Scientist: The target is a ParE-like toxin domain-containing protein from Acidobacteriota, possibly just one domain of it: MNRLRSFLTPGFRKLYGELPEHVQRQADEKYRLFRENPFHPPLEFQTKGKVWTVAIGRSYRAIARRIDDELHWVWTGSHEAYNSILKRFK

The starting design is a nanobody: QVQLQESGGGLVQAGGSLRLSCAASAASGTIDLLGWYRQAPGKERAAAAAAWKDGATWAADSVKGRFTISRDNAKNTVYLQMNSLKPEDTAVYYCAAKLDDPSGRVYWGQGTQVTVSS

Here is the predicted structure of the unmutated complex.
Amino acid sequence: MNRLRSFLTPGFRKLYGELPEHVQRQADEKYRLFRENPFHPPLEFQTKGKVWTVAIGRSYRAIARRIDDELHWVWTGSHEAYNSILKRFK
Amino acid sequence: QVQLQESGGGLVQAGGSLRLSCAASAASGTIDLLGWYRQAPGKERAAAAAAWKDGATWAADSVKGRFTISRDNAKNTVYLQMNSLKPEDTAVYYCAAKLDDPSGRVYWGQGTQVTVSS
């Protein structure tokens, strides 16, 4: 059974709760599309080694660590914070 | 920008097997996700299976257990092994690719016909 699964870390849940409500809804929709079909055109994700990143609207990002067939979502926040944080998870 | 060349389609009796291949190339960038859609007569295209460059795979529930995707990164080629074929698997199978970039753009091959006779 080859299925990529997502898990939300406690740190991610805290940061997600701090996002504006409309950004939370955008993140929820992106996750639903990803589970349905990873090719969906509105999905804007990149993989950089064991780190997966996705855009949430214009101004926000989320980061997951890839471990085997699992994605562990570890961070979300503003695009401005994203560049410095990404180094930590590579 | 991305070129996709499918092969391996054809006519097969129910219960049989086929193996599709898709050789991919990109002028720049890295192909992150490579896989297959299919479009049956009168239906919309639906994703069937996909493989990421890092070895993760995904498959639609309708083909799990019967179709196996594999990927050879050195050749930039993805293979779809289709076993226990049924007439409802009759479709045009399209190779699809996404680059490792933020655009989310999907590139498509021309498609290869798979016909499963009863």

How does it sit on the target?

Colleague: It has no reliable placement. All structures and outcomes here are predictions from modeled complexes, not measurements. Residues are numbered sequentially along each chain, not by an antibody scheme. Each variant is built on and compared with the best design so far, the incumbent.

Scientist: What about W52F in the binder's CDR2, together with A96I in CDR3?

Colleague: Neither original residue has assignable contacts. The pair is predicted to be deleterious. It shrinks an aromatic ring and enlarges a small side chain, but the pose stays uncertain and the effects cannot be separated.

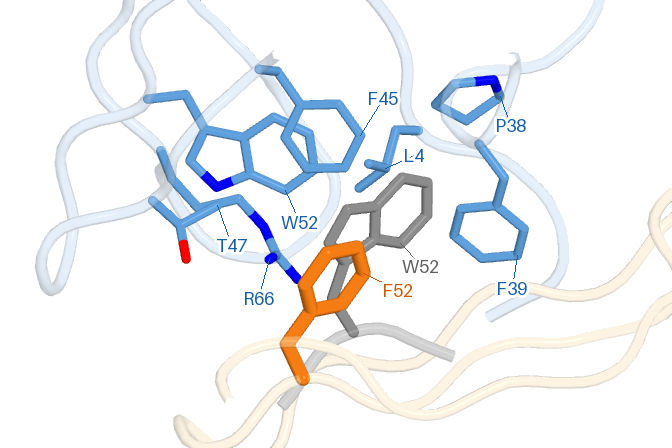
W52F is shown with target Pro38, Phe45 and Trp52, with the old side chain gray, the new one orange and target residues blue. Throughout, dashed lines are the polar contacts of just the one model drawn; the text follows the consensus of the predictions, so the two can differ.

Scientist: And A56Q, in CDR2?

Colleague: What the alanine touches is unknown, and predicted affinity is lower with glutamine. A longer, polar side chain may be harder to accommodate, though no dependable pose confirms that.

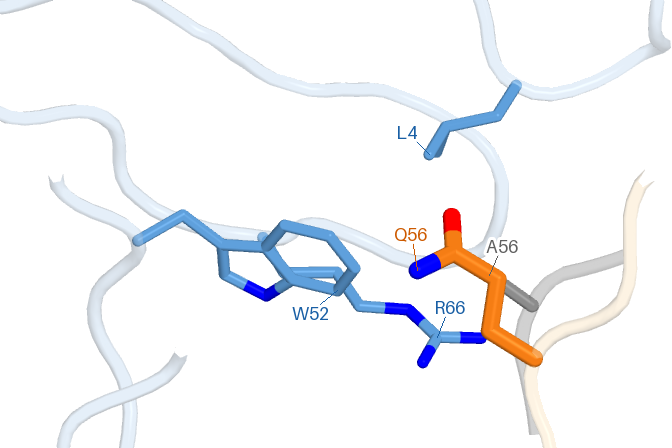
A56Q is shown with target Leu4, Trp52 and Arg66.

Scientist: Next door, what does T57N do?

Colleague: The threonine has no established partner, and the edit is predicted to be neutral. Exchanging one small polar side chain for another leaves the placement unresolved.

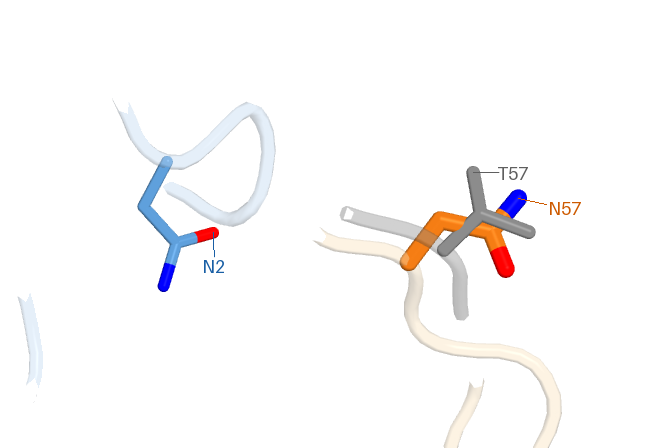
T57N is shown with target Asn2.

Scientist: Back at position 56, how does A56E fare?

Colleague: Starting from the same unplaced alanine, it is predicted to weaken binding, and no clear pose emerges. Since uncharged glutamine also loses, size is a more plausible common cause than charge.

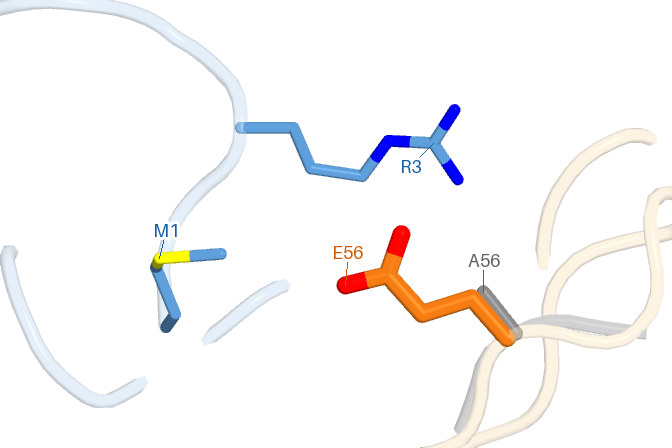
A56E is shown with target Met1 and Arg3, with the old binder laid onto the new pose.

Scientist: What about A96Y alone?

Colleague: This alanine's surroundings are also uncertain, and tyrosine is disfavored by the calculation. The ring may be too bulky, but there are no trustworthy contacts to check.

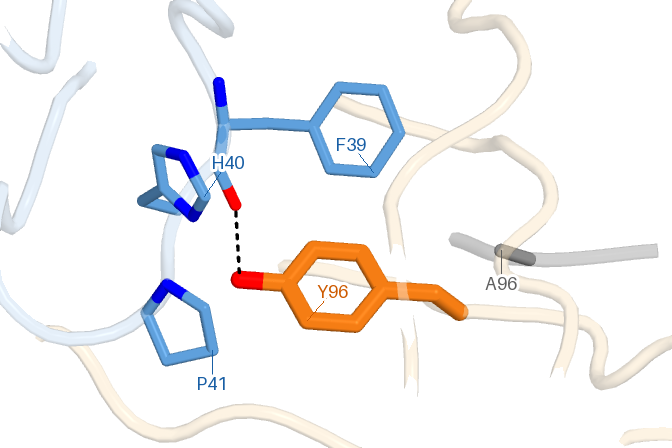
A96Y is shown with target Phe39, His40 and Pro41.

Scientist: And T57V, which swaps threonine's hydroxyl for a methyl?

Colleague: With no known contact at stake, predicted affinity is about the same. The pose remains unsettled, and the hydroxyl seems to matter little in this background.

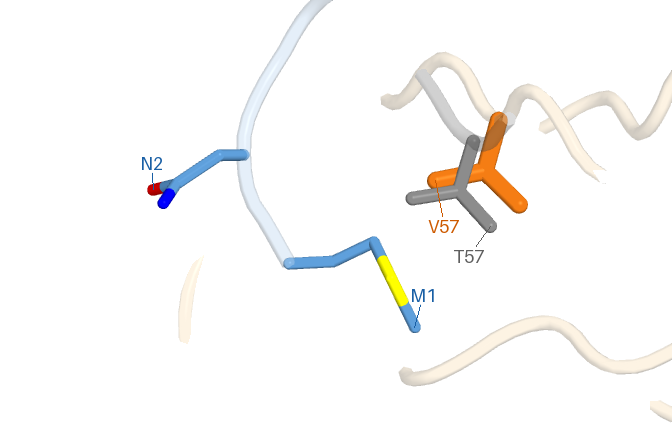
T57V is shown with target Met1 and Asn2.

Scientist: What happens with S103G in CDR3?

Colleague: The serine has no defined contacts, and removing its side chain is predicted to be neutral. Any added flexibility leaves the nanobody without a clear placement.

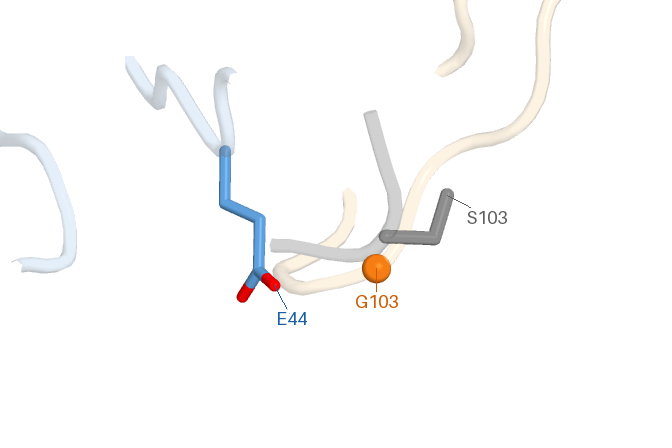
S103G is shown with target Glu44.

Scientist: How about P102L and G104D, on either side?

Colleague: Neither old residue can be located against the target. Together the edits are predicted to weaken binding. Replacing proline and glycine could change the loop's shape, but the pose is still doubtful and neither edit is isolated.

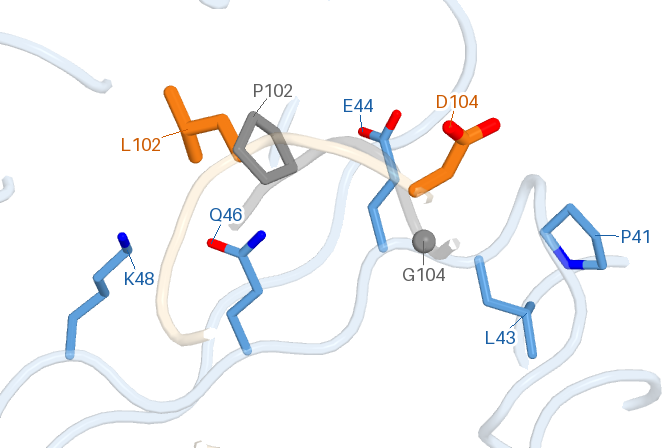
P102L and G104D are shown with target Pro41, Leu43, Glu44 and Gln46.

Scientist: What does G35P do in CDR1?

Colleague: The glycine's partners are undetermined, and proline is predicted to be deleterious. The variant has no reliable pose either. Proline restricts the backbone and removes an amide hydrogen, which may disturb the local fold.

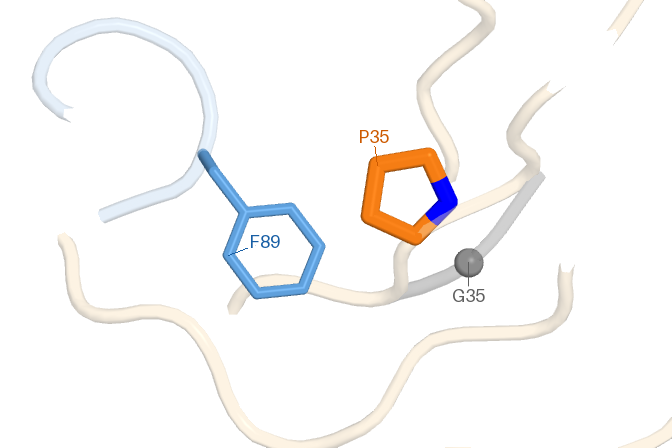
G35P is shown with target Phe89, with the old binder laid onto the new pose.

Scientist: And A97Y in CDR3?

Colleague: Again the alanine has no assignable contacts. Predicted affinity is essentially unchanged, so bulk seems tolerated, though the placement stays uncertain. The starting design remains the incumbent.

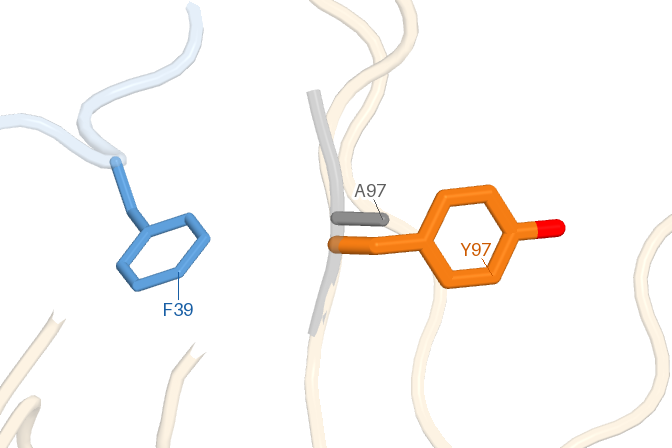
A97Y is shown with target Phe39.

Scientist: What about D32N in CDR1?

Colleague: The aspartate has no established contacts. The edit is predicted to strengthen binding and is carried forward. There is now a credible pose, with binder Asn32 grazing target Phe45, Gln46 and Thr47. Such light contact explains little, but a neutral amide may cost less than a carboxylate to shield from water.

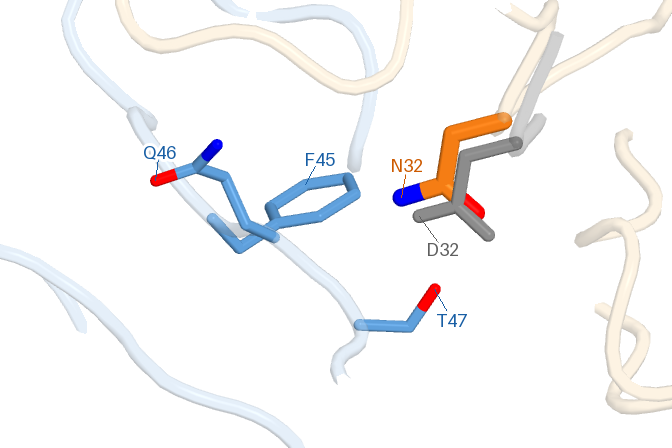
D32N is shown with target Phe45, Gln46 and Thr47.

Scientist: On that incumbent, how does A96W fare?

Colleague: Binder Ala96 rests against target Phe39. Tryptophan is predicted to be strongly deleterious, and the defined pose is lost. Every larger residue tried here appears in a losing variant, suggesting that Phe39 leaves room for little more than a methyl.

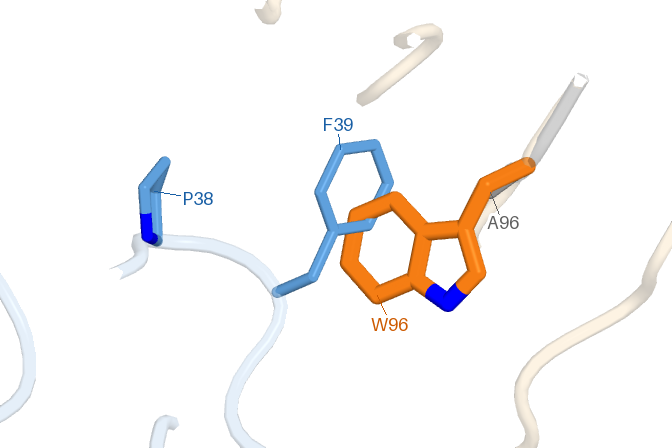
A96W is shown with target Pro38 and Phe39, with the variant laid onto the earlier design's pose.

Scientist: What does P102R do?

Colleague: The proline only brushes target Glu44 and Gln46. Predicted affinity is higher with arginine, which joins the incumbent. It lies against target Glu44, Phe45 and Gln46 and hydrogen-bonds to Gln46, Thr53 and Tyr82. The backbone of binder Asp100 also gains a bond to target Gln46. Arginine's reach and hydrogen-bond donors probably outweigh repulsion from nearby target Arg61.

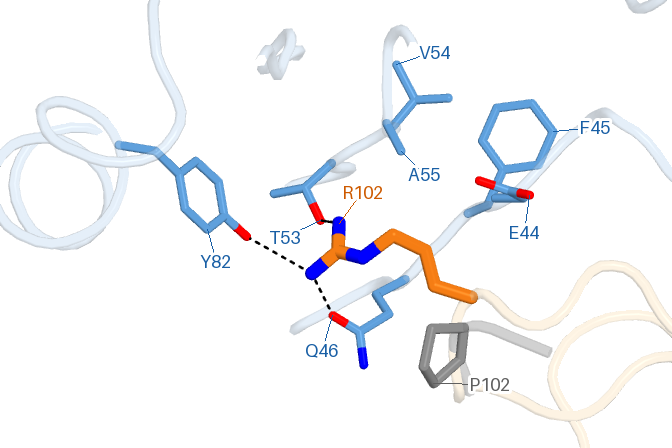
P102R is shown with target Glu44, Phe45, Gln46, Thr53 and Tyr82.

Scientist: And G35S?

Colleague: Binder Gly35 makes faint contact with target Phe39. Serine is predicted to weaken binding greatly, and the nanobody can no longer be placed reliably. With proline also disfavored, the position may need glycine's tiny size or its backbone freedom.

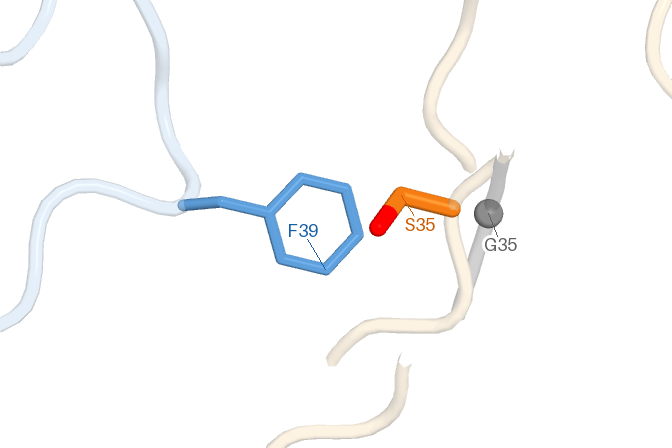
G35S is shown with target Phe39, with the variant laid onto the earlier design's pose.

Scientist: How about D101V in CDR3?

Colleague: The aspartate skims target Phe45 and Gln46. Valine is favored by the calculation and is kept. It touches the same residues just as lightly. Binder Arg102 now packs against target Arg61 but loses its bond to target Thr53, and binder Asp100 loses its backbone bond to target Gln46. These contacts don't clearly explain the gain; shedding a charge that lacks a partner may help.

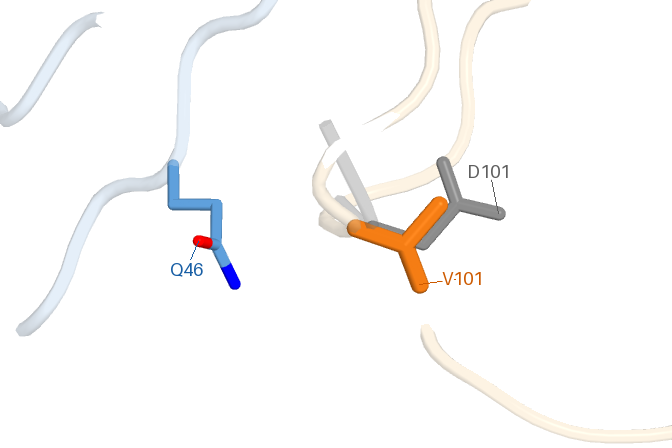
D101V is shown with target Gln46.

Scientist: What about D54Y in CDR2 with S103L?

Colleague: Binder Asp54 forms a salt bridge with target Arg66, hydrogen-bonds to target Trp52 and packs against both, while its backbone bonds to target Lys50 and Arg66. Binder Ser103 just reaches target Leu43 and Glu44. Predicted affinity is far lower for the pair.

Tyr54 lies against target Thr47 and Arg66, and Leu103 grazes target Glu44. Binder Lys98 and Asp100 lose their bonds to the backbone of target Phe39 and Thr47, respectively, and Asp100 stops packing against target Gln46. Losing the salt bridge is a plausible cause, but the leucine could contribute too.

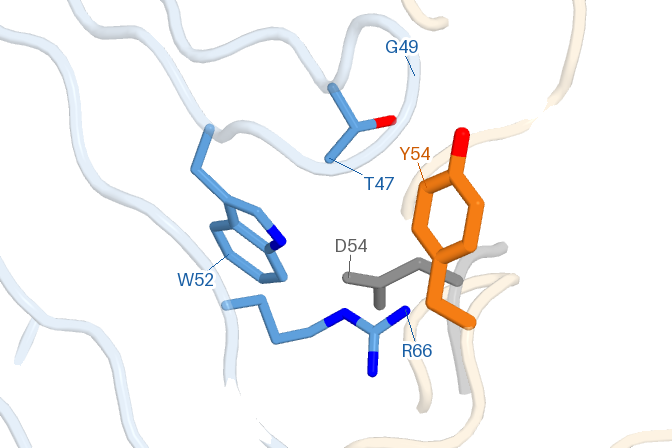
D54Y is shown with target Thr47, Gly49, Trp52 and Arg66.

Scientist: And A56G with D100N?

Colleague: Binder Ala56 sits against target Leu4, Trp52 and Arg66. Binder Asp100 leans on target Gln46 and bonds to the backbone of Thr47. The pair is predicted to be beneficial, and both edits enter the incumbent.

Asn100 bonds to both the backbone and side chain of target Thr47. Gly56 only brushes target Met1, Asn2, Leu4 and Arg66, but the backbone of binder Gly55 now bonds to that arginine, and binder Thr57 pairs backbone to backbone with target Asn2. Binder Trp52 gains packing against target Phe45, while binder Asp54 loses its hold on target Lys50 and Trp52. Glycine may let CDR2 settle closer, and the amide adds a hydrogen-bond donor, but neither edit can take sole credit.

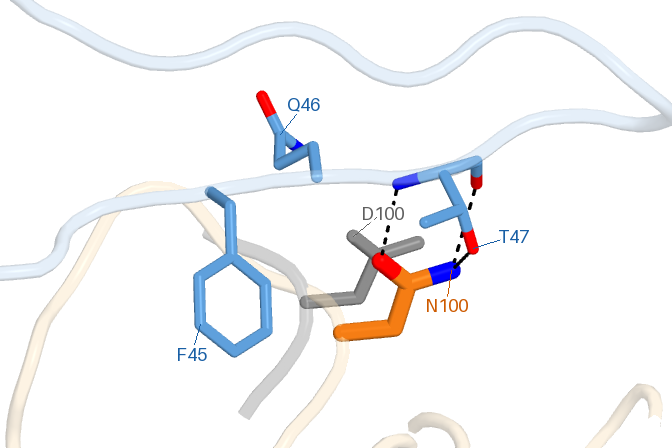
D100N is shown with target Phe45, Gln46 and Thr47.

Scientist: What does L34Y do in CDR1?

Colleague: The leucine has only marginal contact with target Phe39. Tyrosine is strongly disfavored by the calculation, and the pose becomes uncertain. That contact hardly explains so large an effect; the ring may disrupt the nanobody's own packing.

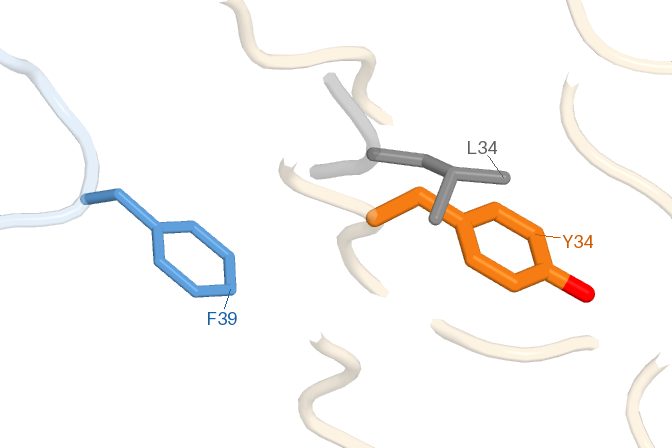
L34Y is shown with target Phe39.

Scientist: Which design is best overall?

Colleague: The one carrying D32N, A56G, D100N, D101V and P102R: QVQLQESGGGLVQAGGSLRLSCAASAASGTINLLGWYRQAPGKERAAAAAAWKDGGTWAADSVKGRFTISRDNAKNTVYLQMNSLKPEDTAVYYCAAKLNVRSGRVYWGQGTQVTVSS

Its predicted affinity is far higher than the starting design's, and its interface is modeled with confidence.

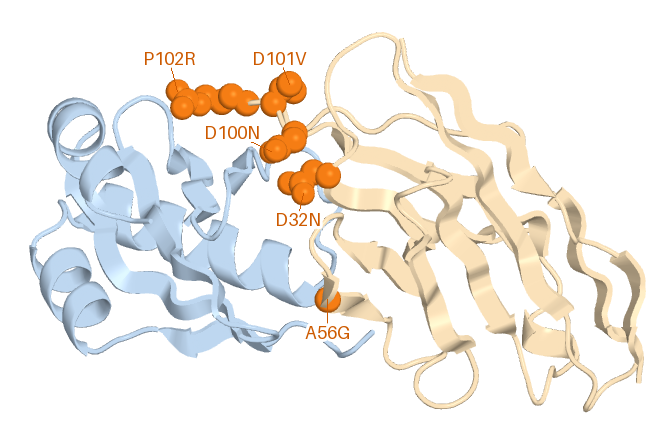
The whole final complex is shown with the target pale blue, the binder pale orange and side chains that differ from the start as orange spheres.

Scientist: So what does this target want from a binder?

Colleague: The predictions favor a snug, largely nonpolar seat for target Phe39, formed by binder Leu33, Tyr37, Ala50, Ala96, Lys98 and Val106. Lys98 also hydrogen-bonds to the target backbone at Pro38, Phe39, His40 and Leu43. Large aromatics cover the adjoining surface: binder Trp52 meets target Leu4, Phe34, Pro38, Phe45 and Trp52, while binder Trp58 covers target Glu36 through Pro38.

CDR2 also works through its backbone, with Asp54 and Gly55 bonding to target Arg66, and Thr57 to target Asn2 and Leu4. A small residue at binder position 56 appears to suit this. Near target Phe45 through Thr47, the calculation favors neutral over acidic side chains at binder positions 32 and 101, and possibly 100. It also favors arginine at 102, which still packs against target Gln46 in the final model, though without its earlier hydrogen bonds.

The predictions argue against enlarging binder position 56 or 96, replacing Gly35, putting tyrosine at 34, or combining tyrosine at 54 with leucine at 103.